Mutating an antibody Fv against a Streptococcus sanguinis NTP pyrophosphohydrolase

A tyrosine in a helical stretch of the target, met by both chains of the starting antibody, is the landmark of this site. The target is an NTP pyrophosphohydrolase from Streptococcus sanguinis, possibly one domain of the full protein. Nothing here is measured in a laboratory: structures and outcomes alike are computed predictions.

Target sequence: MTVKLISHTLIEKEGKYLLIKRSKIKRGLPNVYPSYWDIPGGSVEENELPREAALREAMEEVNQKILIDKIIHEDSQFDASKDTVFTRLVYAGRITEQRDIILVP

Starting design: VH: QVQLVQSGAEVKKPGSSVKVSCEASGVTDFNPATSWVRQAPGQGLEWMGGIMEFFEATNYAQKFQGRVTITADGLTSTVYMELSRLRSEDTAVYFCARLVSILELPGRYTSIWGQGTMVTVSA VL: DIQMTQSPSSLSASVGDRVTITCRASQSVDDDLNWYQQKPGKAPSLLIFSADYLDSGVPSRFSGSGSGTDFTLTISSLQPEDFATYYCQQLDYPPLTFGQGTKVEIK

Co-folded model of the target and the binder:
């Protein structure tokens, strides 16, 4: 049985949350309430720790360096056809002025 | 396995209100998103509105703005849709539908549906 | 609002036929497009999510394609149990609108 990890971060910025469009290739879009947007994240890659994946996905998807505070949620799904458990870890994180490069690359 | 069970059929008079519940069972997502969709007899599907429960963010189709209210109770995993000032043309089956995260495909979702609730509006 | 237009509104076909249903969005919805099957007296059930992903347990004769504004649901070999009405729905931006539906009748 294989376990695959997924990391997401609920990122707070100036009292608001940074969201991405679900299934998203789009980046840097404003927080679009009330669309069905989601928090940044993705699969943990080979030889990557879950917190490293959270940091990488934040940079890739919303172009932000973040500080991870704590884990706030876990959920899992079993795919019997692949003999694989998929486990998502959701972190709370934030952008600080001292760590924040607020420029689109 | 997530299942959605809705409250039972209702018969209402014009001018009154109806509140339909949609209770989820099974393991829940971090940010469940639930829509309400209705279908008048012999007609197609009509999206009424939705809620992202974690953010308590609602959206309503303009046609229903001011008449529909969607709320959630996280303690009971139940979403409610209330429609006020009912008229005969509100006679329909009302469905709840929930987006369910697919963890293998981050950012992608399946959709599951409640069984529907018949609301009949007649004098 | 994003309008979703399905074509055709209805069709009749024989068992074994290839059936194609199209869905056109009034503006790009990327791949945020679902296909549903609904049988009389039942709730809709998901067939295809994200334009071309087959939902678990859905027979492989169903497939979806397209992105942006033009989408297609295909049934490669129609079966008697495929008598139903089919809907597309965009999930790109609220209101999350449906097409008007396509009724498939088996001759």
């Amino acid at each position: 049985m294989t376990v695959k990890l997924i990391s997401h971060t609920l990122i707070e910025k100036e009292g608001k949350y940074l969201l991405i469009k679900r299934s998203k290739i789009k980046r840097g879009l404003p927080n679009v309430y009330p669309s069905y947007w989601d928090i940044p994240g993705g699969s943990v890659e080979e030889n990557e720790l879950p917190r490293e994946a959270a940091l990488r996905e934040a940079m890739e998807e919303v172009n932000q360096k973040i500080l991870i505070d704590k884990i706030i949620h876990e959920d899992s799904q079993f795919d019997a056809s692949k003999d694989t458990v998929f486990t998502r870890l959701v972190y709370a994180g934030r952008i600080t002025e001292q760590r924040d490069i607020i420029l689109v690359p | 396995q997530v299942q959605l069970v809705q409250s039972g059929a209702e018969v209402k008079k014009p001018g009154s209100s109806v509140k339909v519940s949609c209770e989820a069972s099974g393991v829940t997502d971090f940010n469940p998103a639930t829509s309400w969709v209705r279908q008048a007899p012999g007609q197609g599907l009509e999206w009424m509105g939705g809620i992202m429960e974690f953010f308590e963010a609602t959206n309503y189709a303009q046609k229903f703005q001011g008449r529909v209210t969607i709320t959630a109770d996280g303690l009971t995993s139940t979403v409610y849709m209330e429609l006020s000032r009912l008229r005969s043309e509100d006679t329909a089956v009302y469905f709840c539908a929930r987006l369910v995260s697919i963890l293998e495909l981050p950012g992608r979702y399946t959709s599951i549906w409640g069984q529907g609730t018949m609301v009949t509006v007649s004098a | 609002d994003i309008q979703m237009t399905q074509s055709p509104s209805s069709l009749s076909a024989s068992v074994g036929d290839r059936v194609t249903i199209t869905c056109r969005a009034s503006q790009s919805v990327d791949d945020d497009l679902n296909w549903y099957q609904q049988k009389p007296g039942k709730a809709p059930s998901l067939l295809i999510f994200s334009a071309d992903y087959l939902d678990s347990g859905v027979p492989s004769r169903f497939s979806g394609s397209g992105s942006g504004t033009d989408f297609t649901l295909t049934i490669s070999s129609l079966q008697p149990e495929d008598f139903a009405t089919y809907y597309c729905q965009q999930l790109d931006y609220p209101p999350l609108t449906f097409g008007q539906g396509t009724k498939v009748e088996i001759k």

Binder residues carry the prefix HC (heavy chain) or LC (light chain), and unprefixed residues belong to the target. Numbering is sequential along each chain and follows no antibody scheme. Each round mutates the working design, the best so far, and is judged against it.

1. The first round changes HC isoleucine 102 to asparagine and LC aspartate 92 to serine. The isoleucine grazes Gln77, and the aspartate forms a salt bridge with Lys21. Should the pair be adopted, the target is predicted to be held far more weakly. No reliable pose emerges, so contacts cannot explain the loss, and the starting design stays.

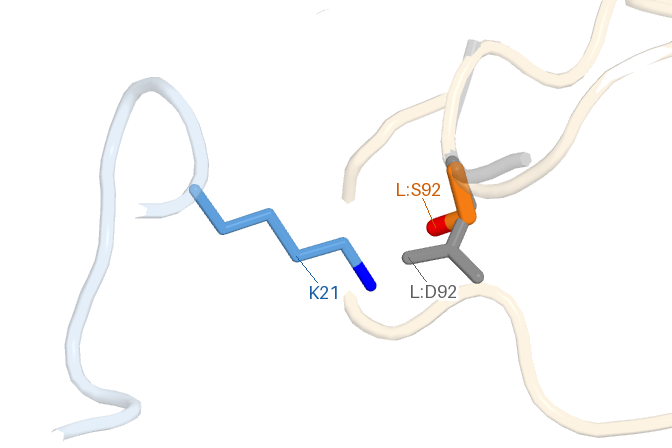
LC aspartate 92 to serine near Lys21, overlaid on the earlier pose, with the old side chain gray, the new orange and target residues blue. In every panel, a dashed line is a polar contact in that particular model; only those that persist from model to model count as bonds in the text.

2. HC methionine 52 to phenylalanine accompanies LC aspartate 92 to serine. The methionine rests on Ser35 and Tyr36, and the aspartate pairs with Lys21. The variant is expected to lose affinity and is set aside. In a shifted pose, the ring lies along Val32 to Ser35 and Trp37, while the serine hydrogen-bonds to Lys21. Hydrogen bonds lost elsewhere, including that from LC Asp32 to Ser23, may offset these gains.

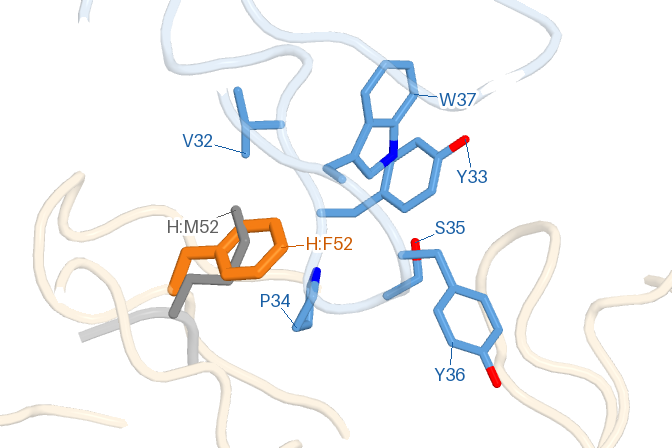
HC methionine 52 to phenylalanine, with target residues Val32 through Trp37.

3. HC phenylalanine 54 to isoleucine and LC leucine 96 to valine alter residues lying against Leu10 and Tyr36, respectively. The variant's modelled grip is looser than before, and it is dropped. The pose moves and neither replacement keeps a steady contact, suggesting that these smaller side chains lack the necessary reach.

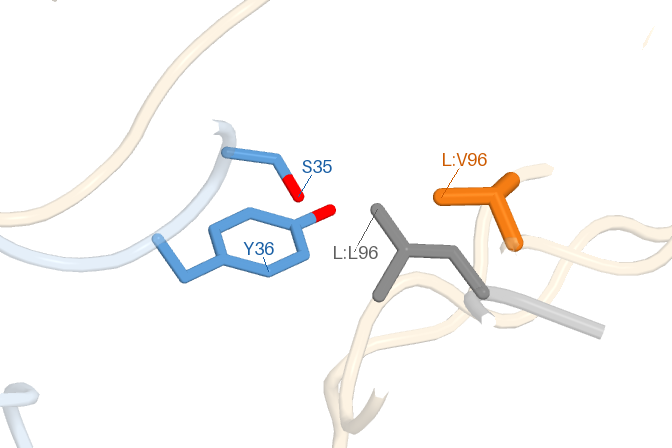
LC leucine 96 to valine, beside Ser35 and Tyr36.

4. HC phenylalanine 55 to tryptophan is paired with HC proline 106 to serine. The phenylalanine covers Leu10, Tyr17 and Leu19, and the proline meets Ile6 and Gly42. In prediction, this set greatly underperforms the working design, which stands. Tryptophan may crowd the hydrophobic patch, but without a dependable pose this is conjecture.

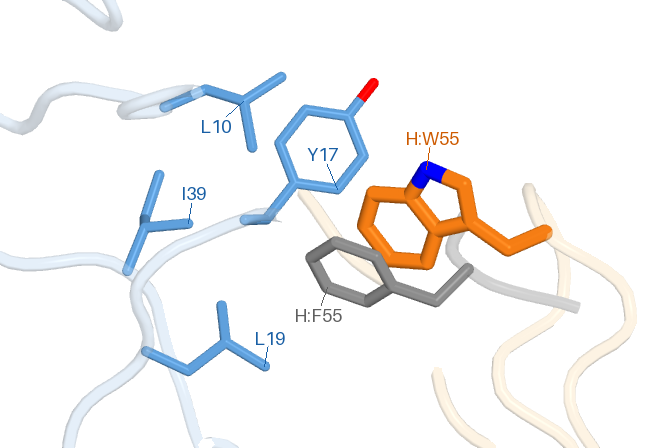
HC phenylalanine 55 to tryptophan, overlaid on the earlier pose, with Leu10, Tyr17 and Leu19.

5. HC methionine 52 to phenylalanine returns, with HC glutamate 104 to serine. The methionine touches Ser35 and Tyr36; the glutamate contacts Phe86 and pairs with Lys82, but lies near the like-charged Asp79. Introducing both increases predicted affinity, and the variant becomes the working design. The pose shifts, placing the ring on Pro34. The serine hydrogen-bonds to Asp79, keeps Phe86 and meets Lys82 through its backbone. Replacing repulsion with a hydrogen bond plausibly helps, although neither mutation is tested alone.

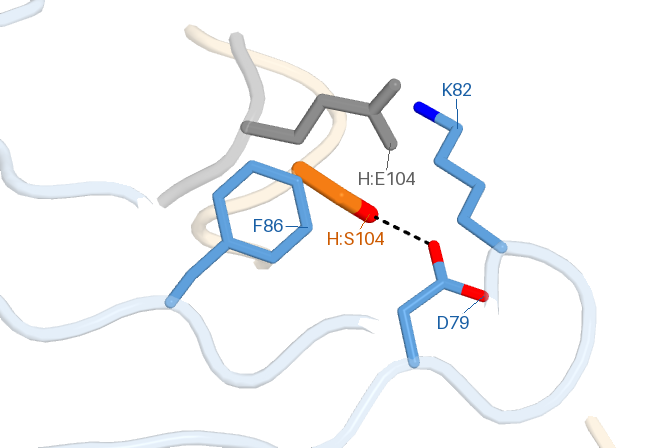
HC glutamate 104 to serine, with Asp79, Lys82 and Phe86.

6. This round takes HC phenylalanine 30 to valine and HC leucine 103 to serine. The phenylalanine sits among Leu10, Ile39, Ile72, His73 and Val90, and the leucine among Ile6, Ser76, Gln77, Phe86 and Arg88. If tested, the variant is expected to come out far behind the working design, so it is discarded. No trustworthy pose results, perhaps because both mutations remove nonpolar bulk from well-packed positions.

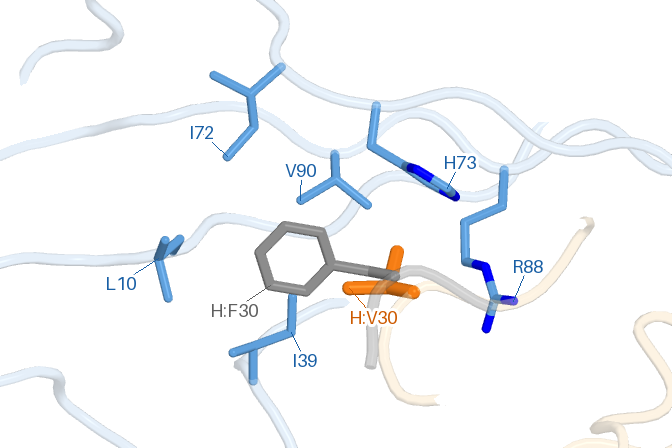
HC phenylalanine 30 to valine, overlaid on the earlier pose, with Leu10, Ile72, His73 and Val90.

7. HC phenylalanine 30 to leucine and HC asparagine 31 to arginine join LC aspartate 30 to glutamate and LC aspartate 32 to leucine. The phenylalanine occupies the patch just described, LC Asp32 pairs with Lys24 and Lys26, and the others have no stable partner. Should these be adopted, a far weaker hold is predicted, and none is kept. In a shifted pose, HC Arg31 pairs with Asp38, LC Glu30 meets Ile25 and LC Leu32 meets Tyr36. HC Leu30 retains only His73 and Val90, however, and thinner packing and lost lysine bridges probably outweigh the additions.

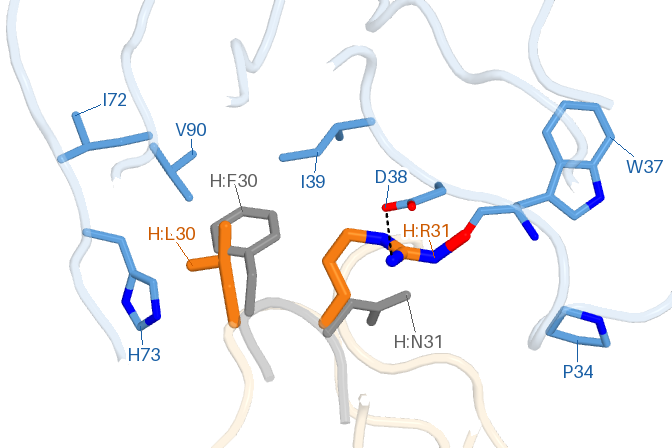
HC phenylalanine 30 to leucine and HC asparagine 31 to arginine, with Trp37, Asp38, His73 and Val90.

8. The mutations are HC proline 106 to glutamate, LC aspartate 32 to glutamate, LC aspartate 92 to serine and LC proline 94 to valine. Beforehand, HC Pro106 has no steady contact, LC Asp32 bridges Lys24 and Lys26, the LC Asp92 backbone bonds to Tyr36, and LC Pro94 touches Tyr33. The variant is expected to gain affinity and becomes the working design. HC Glu106 pairs with Arg22, while LC Glu32 keeps Lys26 and hydrogen-bonds to Tyr36. LC Ser92 bonds to Lys26, and it and LC Val94 make backbone-to-backbone hydrogen bonds with Tyr33 and Asn31, respectively. Better charge pairing and a backbone amide, which proline lacks, may both contribute.

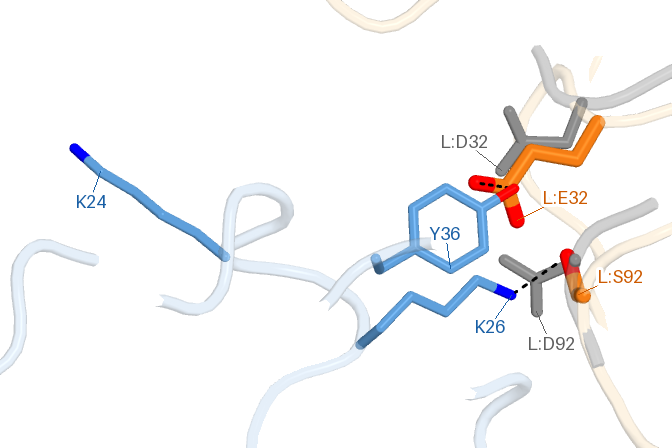
LC aspartate 92 to serine and LC aspartate 32 to glutamate, with Lys24, Lys26 and Tyr36.

9. HC phenylalanine 52 to methionine comes with LC aspartate 30 to glycine, LC serine 92 to aspartate and LC valine 94 to proline. The ring spans Tyr33 to Ser35, and the LC residues between them engage Ile25, Lys26, Asn31 and Tyr33. The computed grip is looser, leaving the working design unchanged. As the pose moves, methionine finds Tyr36, aspartate Lys21 and proline Ser35, while glycine holds nothing. Loss of the bonds around Lys26 is a likely cost.

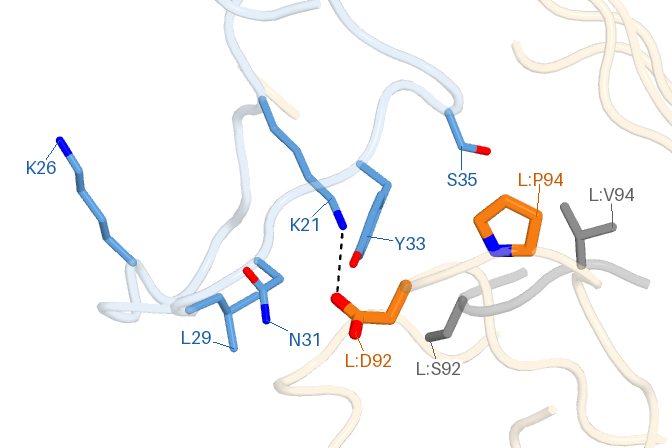
LC serine 92 to aspartate and LC valine 94 to proline, with Lys21, Lys26, Asn31 and Tyr33.

10. HC phenylalanine 54 to leucine and HC glutamate 106 to glutamine join LC glutamate 32 to glutamine and LC tyrosine 93 to aspartate. The phenylalanine touches Leu10 and Tyr17, the glutamates pair with Arg22 and Lys26, and the tyrosine lies on Lys26, Leu29 and Val32. This set is predicted to fall far short of the working design and is rejected. HC Leu54 and LC Asp93 disengage, HC Gln106 turns to Ile6 and Ser43, and LC Gln32 merely brushes Ser35. Lost aromatic packing and lost charge probably compound each other.

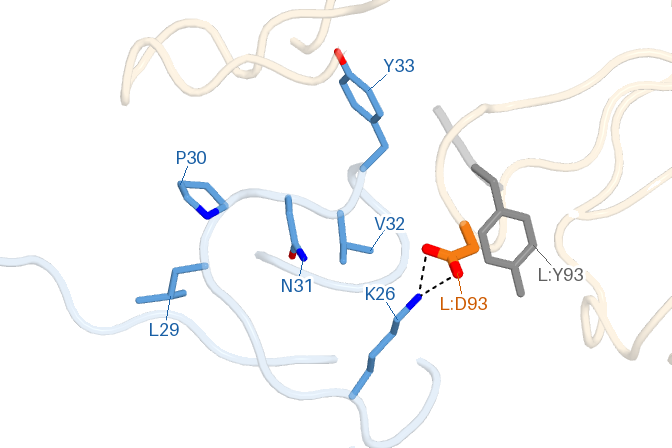
LC tyrosine 93 to aspartate, with Lys26, Leu29 and Val32.

11. HC leucine 103 to asparagine is combined with LC valine 94 to leucine. The HC leucine lies across Ile6, Asp75 to Gln77, Phe86 and Arg88, and the valine engages Asn31 and Tyr33. Introducing the pair sharply decreases predicted affinity, and neither is retained. The binder cannot be placed with confidence. As in round 6, a polar residue at HC 103 is suspect, though again not isolated.

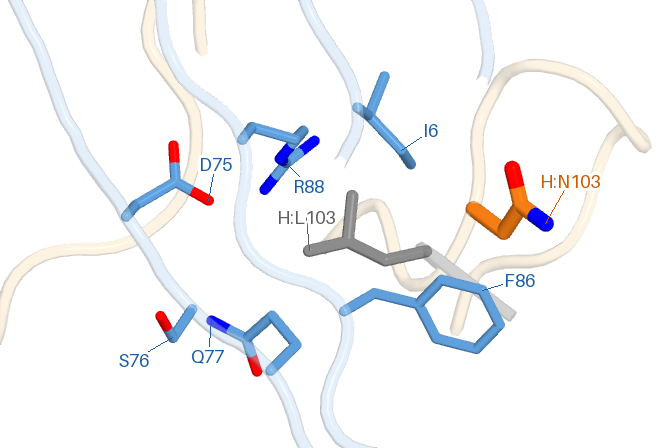
HC leucine 103 to asparagine, with Ile6, Gln77, Phe86 and Arg88.

12. HC serine 35 to glutamate accompanies LC valine 29 to alanine, LC leucine 91 to tryptophan and LC valine 94 to alanine. The first three only skim the target around Lys26, Tyr33 and Tyr36, whereas LC Val94 engages Asn31 and Tyr33. If tested, the variant is expected to trail the working design, which is kept. HC Glu35 bonds to target Ser35 and LC Trp91 meets Tyr36, but neither alanine holds a contact. LC Glu32 also loses its bonds to Lys26 and Tyr36, which may add to the cost.

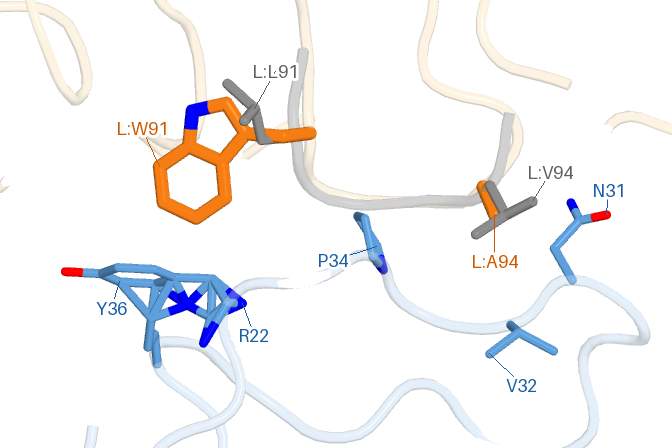
LC valine 94 to alanine and LC leucine 91 to tryptophan, with Asn31 and Tyr36, the old binder overlaid on the new pose.

13. HC asparagine 31 to leucine and HC serine 101 to threonine join LC serine 92 to glutamate and LC tyrosine 93 to aspartate. HC Asn31 is unengaged, the HC Ser101 backbone bonds to Gln77, and the LC pair contacts Lys26, Leu29, Val32 and Tyr33. Should these be adopted, the modelled hold weakens, so they are left behind. In a shifted pose, leucine reaches Ile39, threonine keeps Gln77, the glutamate backbone bonds to Lys21 and aspartate finds no partner. As in round 10, the missing tyrosine may matter.

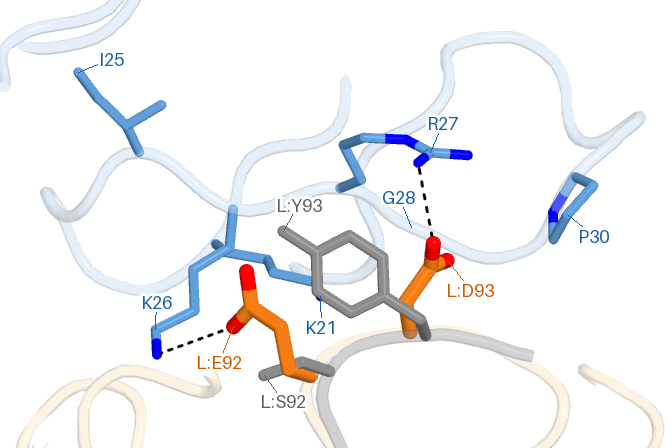
LC tyrosine 93 to aspartate and LC serine 92 to glutamate, with Lys21 and Lys26, the old binder overlaid on the new pose.

14. HC phenylalanine 52 to methionine and LC glutamate 32 to aspartate restore starting residues. The ring covers Tyr33 to Ser35, and the glutamate links Lys26 and Tyr36. The variant is predicted to lose affinity and is not carried forward. Methionine moves to Trp37 and aspartate to Lys24. Since charge is conserved, side-chain reach and shape are the likelier causes.

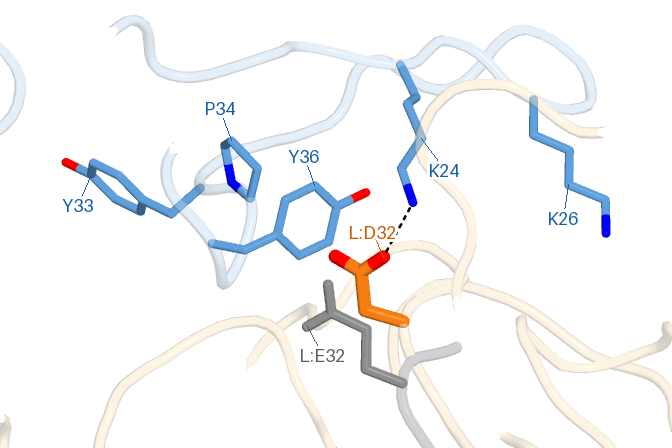
LC glutamate 32 to aspartate, with Lys24, Lys26 and Tyr36.

15. HC glutamate 106 to tyrosine and LC leucine 96 to valine replace the partners of Arg22 and Tyr33, respectively. The predicted grip is looser than before, and the working design stands. The new tyrosine lies on His8 and Gly42, hydrogen-bonding to His8 and the Gly41 backbone, while valine still touches Tyr33. These contacts seem not to repay the lost salt bridge, though the smaller valine may share the cost.

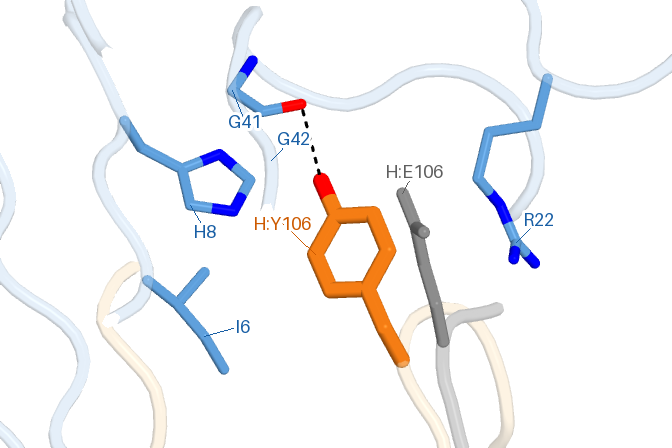
HC glutamate 106 to tyrosine, with His8, Arg22, Gly41 and Gly42.

16. HC aspartate 29 to tyrosine, HC phenylalanine 55 to isoleucine and HC valine 100 to methionine join LC leucine 91 to proline. The aspartate pairs with Arg88, the ring covers Leu10, Tyr17 and Leu19, and the others make glancing contacts. In prediction, this set ranks far below the working design and is dropped. The pose shifts, HC Tyr29 and HC Met100 have no steady partner, HC Ile55 keeps only Tyr17, and LC Pro91 grazes Tyr36. The lost salt bridge and reduced packing are plausible causes.

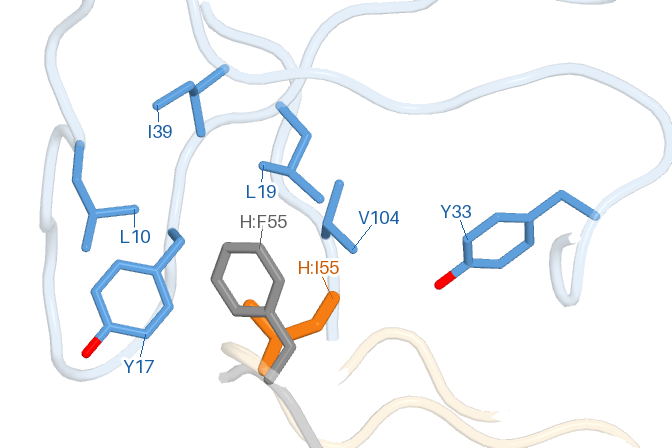
HC phenylalanine 55 to isoleucine, with Leu10, Tyr17 and Leu19.

The best design is that of round 8, carrying HC Phe52, HC Ser104, HC Glu106, LC Glu32, LC Ser92 and LC Val94. It is predicted to bind far better than the start, with moderate confidence in its modelled interface.

Final design: VH: QVQLVQSGAEVKKPGSSVKVSCEASGVTDFNPATSWVRQAPGQGLEWMGGIFEFFEATNYAQKFQGRVTITADGLTSTVYMELSRLRSEDTAVYFCARLVSILSLEGRYTSIWGQGTMVTVSA VL: DIQMTQSPSSLSASVGDRVTITCRASQSVDDELNWYQQKPGKAPSLLIFSADYLDSGVPSRFSGSGSGTDFTLTISSLQPEDFATYYCQQLSYVPLTFGQGTKVEIK

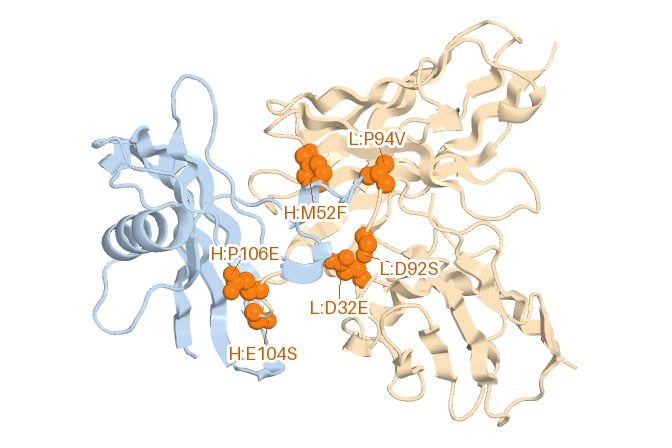
The final complex, with the target pale blue, the binder pale orange and side chains that differ from the start as orange spheres.

Because mutations always come in groups, preferences at single positions remain inferences. The predictions favor large hydrophobic anchors: phenylalanines at HC 30, 54 and 55 around Leu10, and leucine at HC 103 against the strands bearing Gln77 and Phe86. Around these, they favor acids facing the target's basic residues, with HC Asp29 at Arg88, HC Glu106 at Arg22, and LC Asp30 and LC Glu32 at Lys26. Beside Asp79, a small neutral hydrogen-bonding residue appears to suit HC 104.

Along the stretch from Leu29 to Tyr36, the predictions favor aromatic rings at HC 52 and LC 93 and backbone hydrogen bonds from LC Ser92 and LC Val94. Context matters here, since HC Phe52 and LC Ser92 lose as a pair in round 2 yet both belong to the best design. The predictions argue against shrinking the anchors, making HC 103 polar, or trading away the salt bridges to Arg22, Lys26 and Arg88 for contacts elsewhere.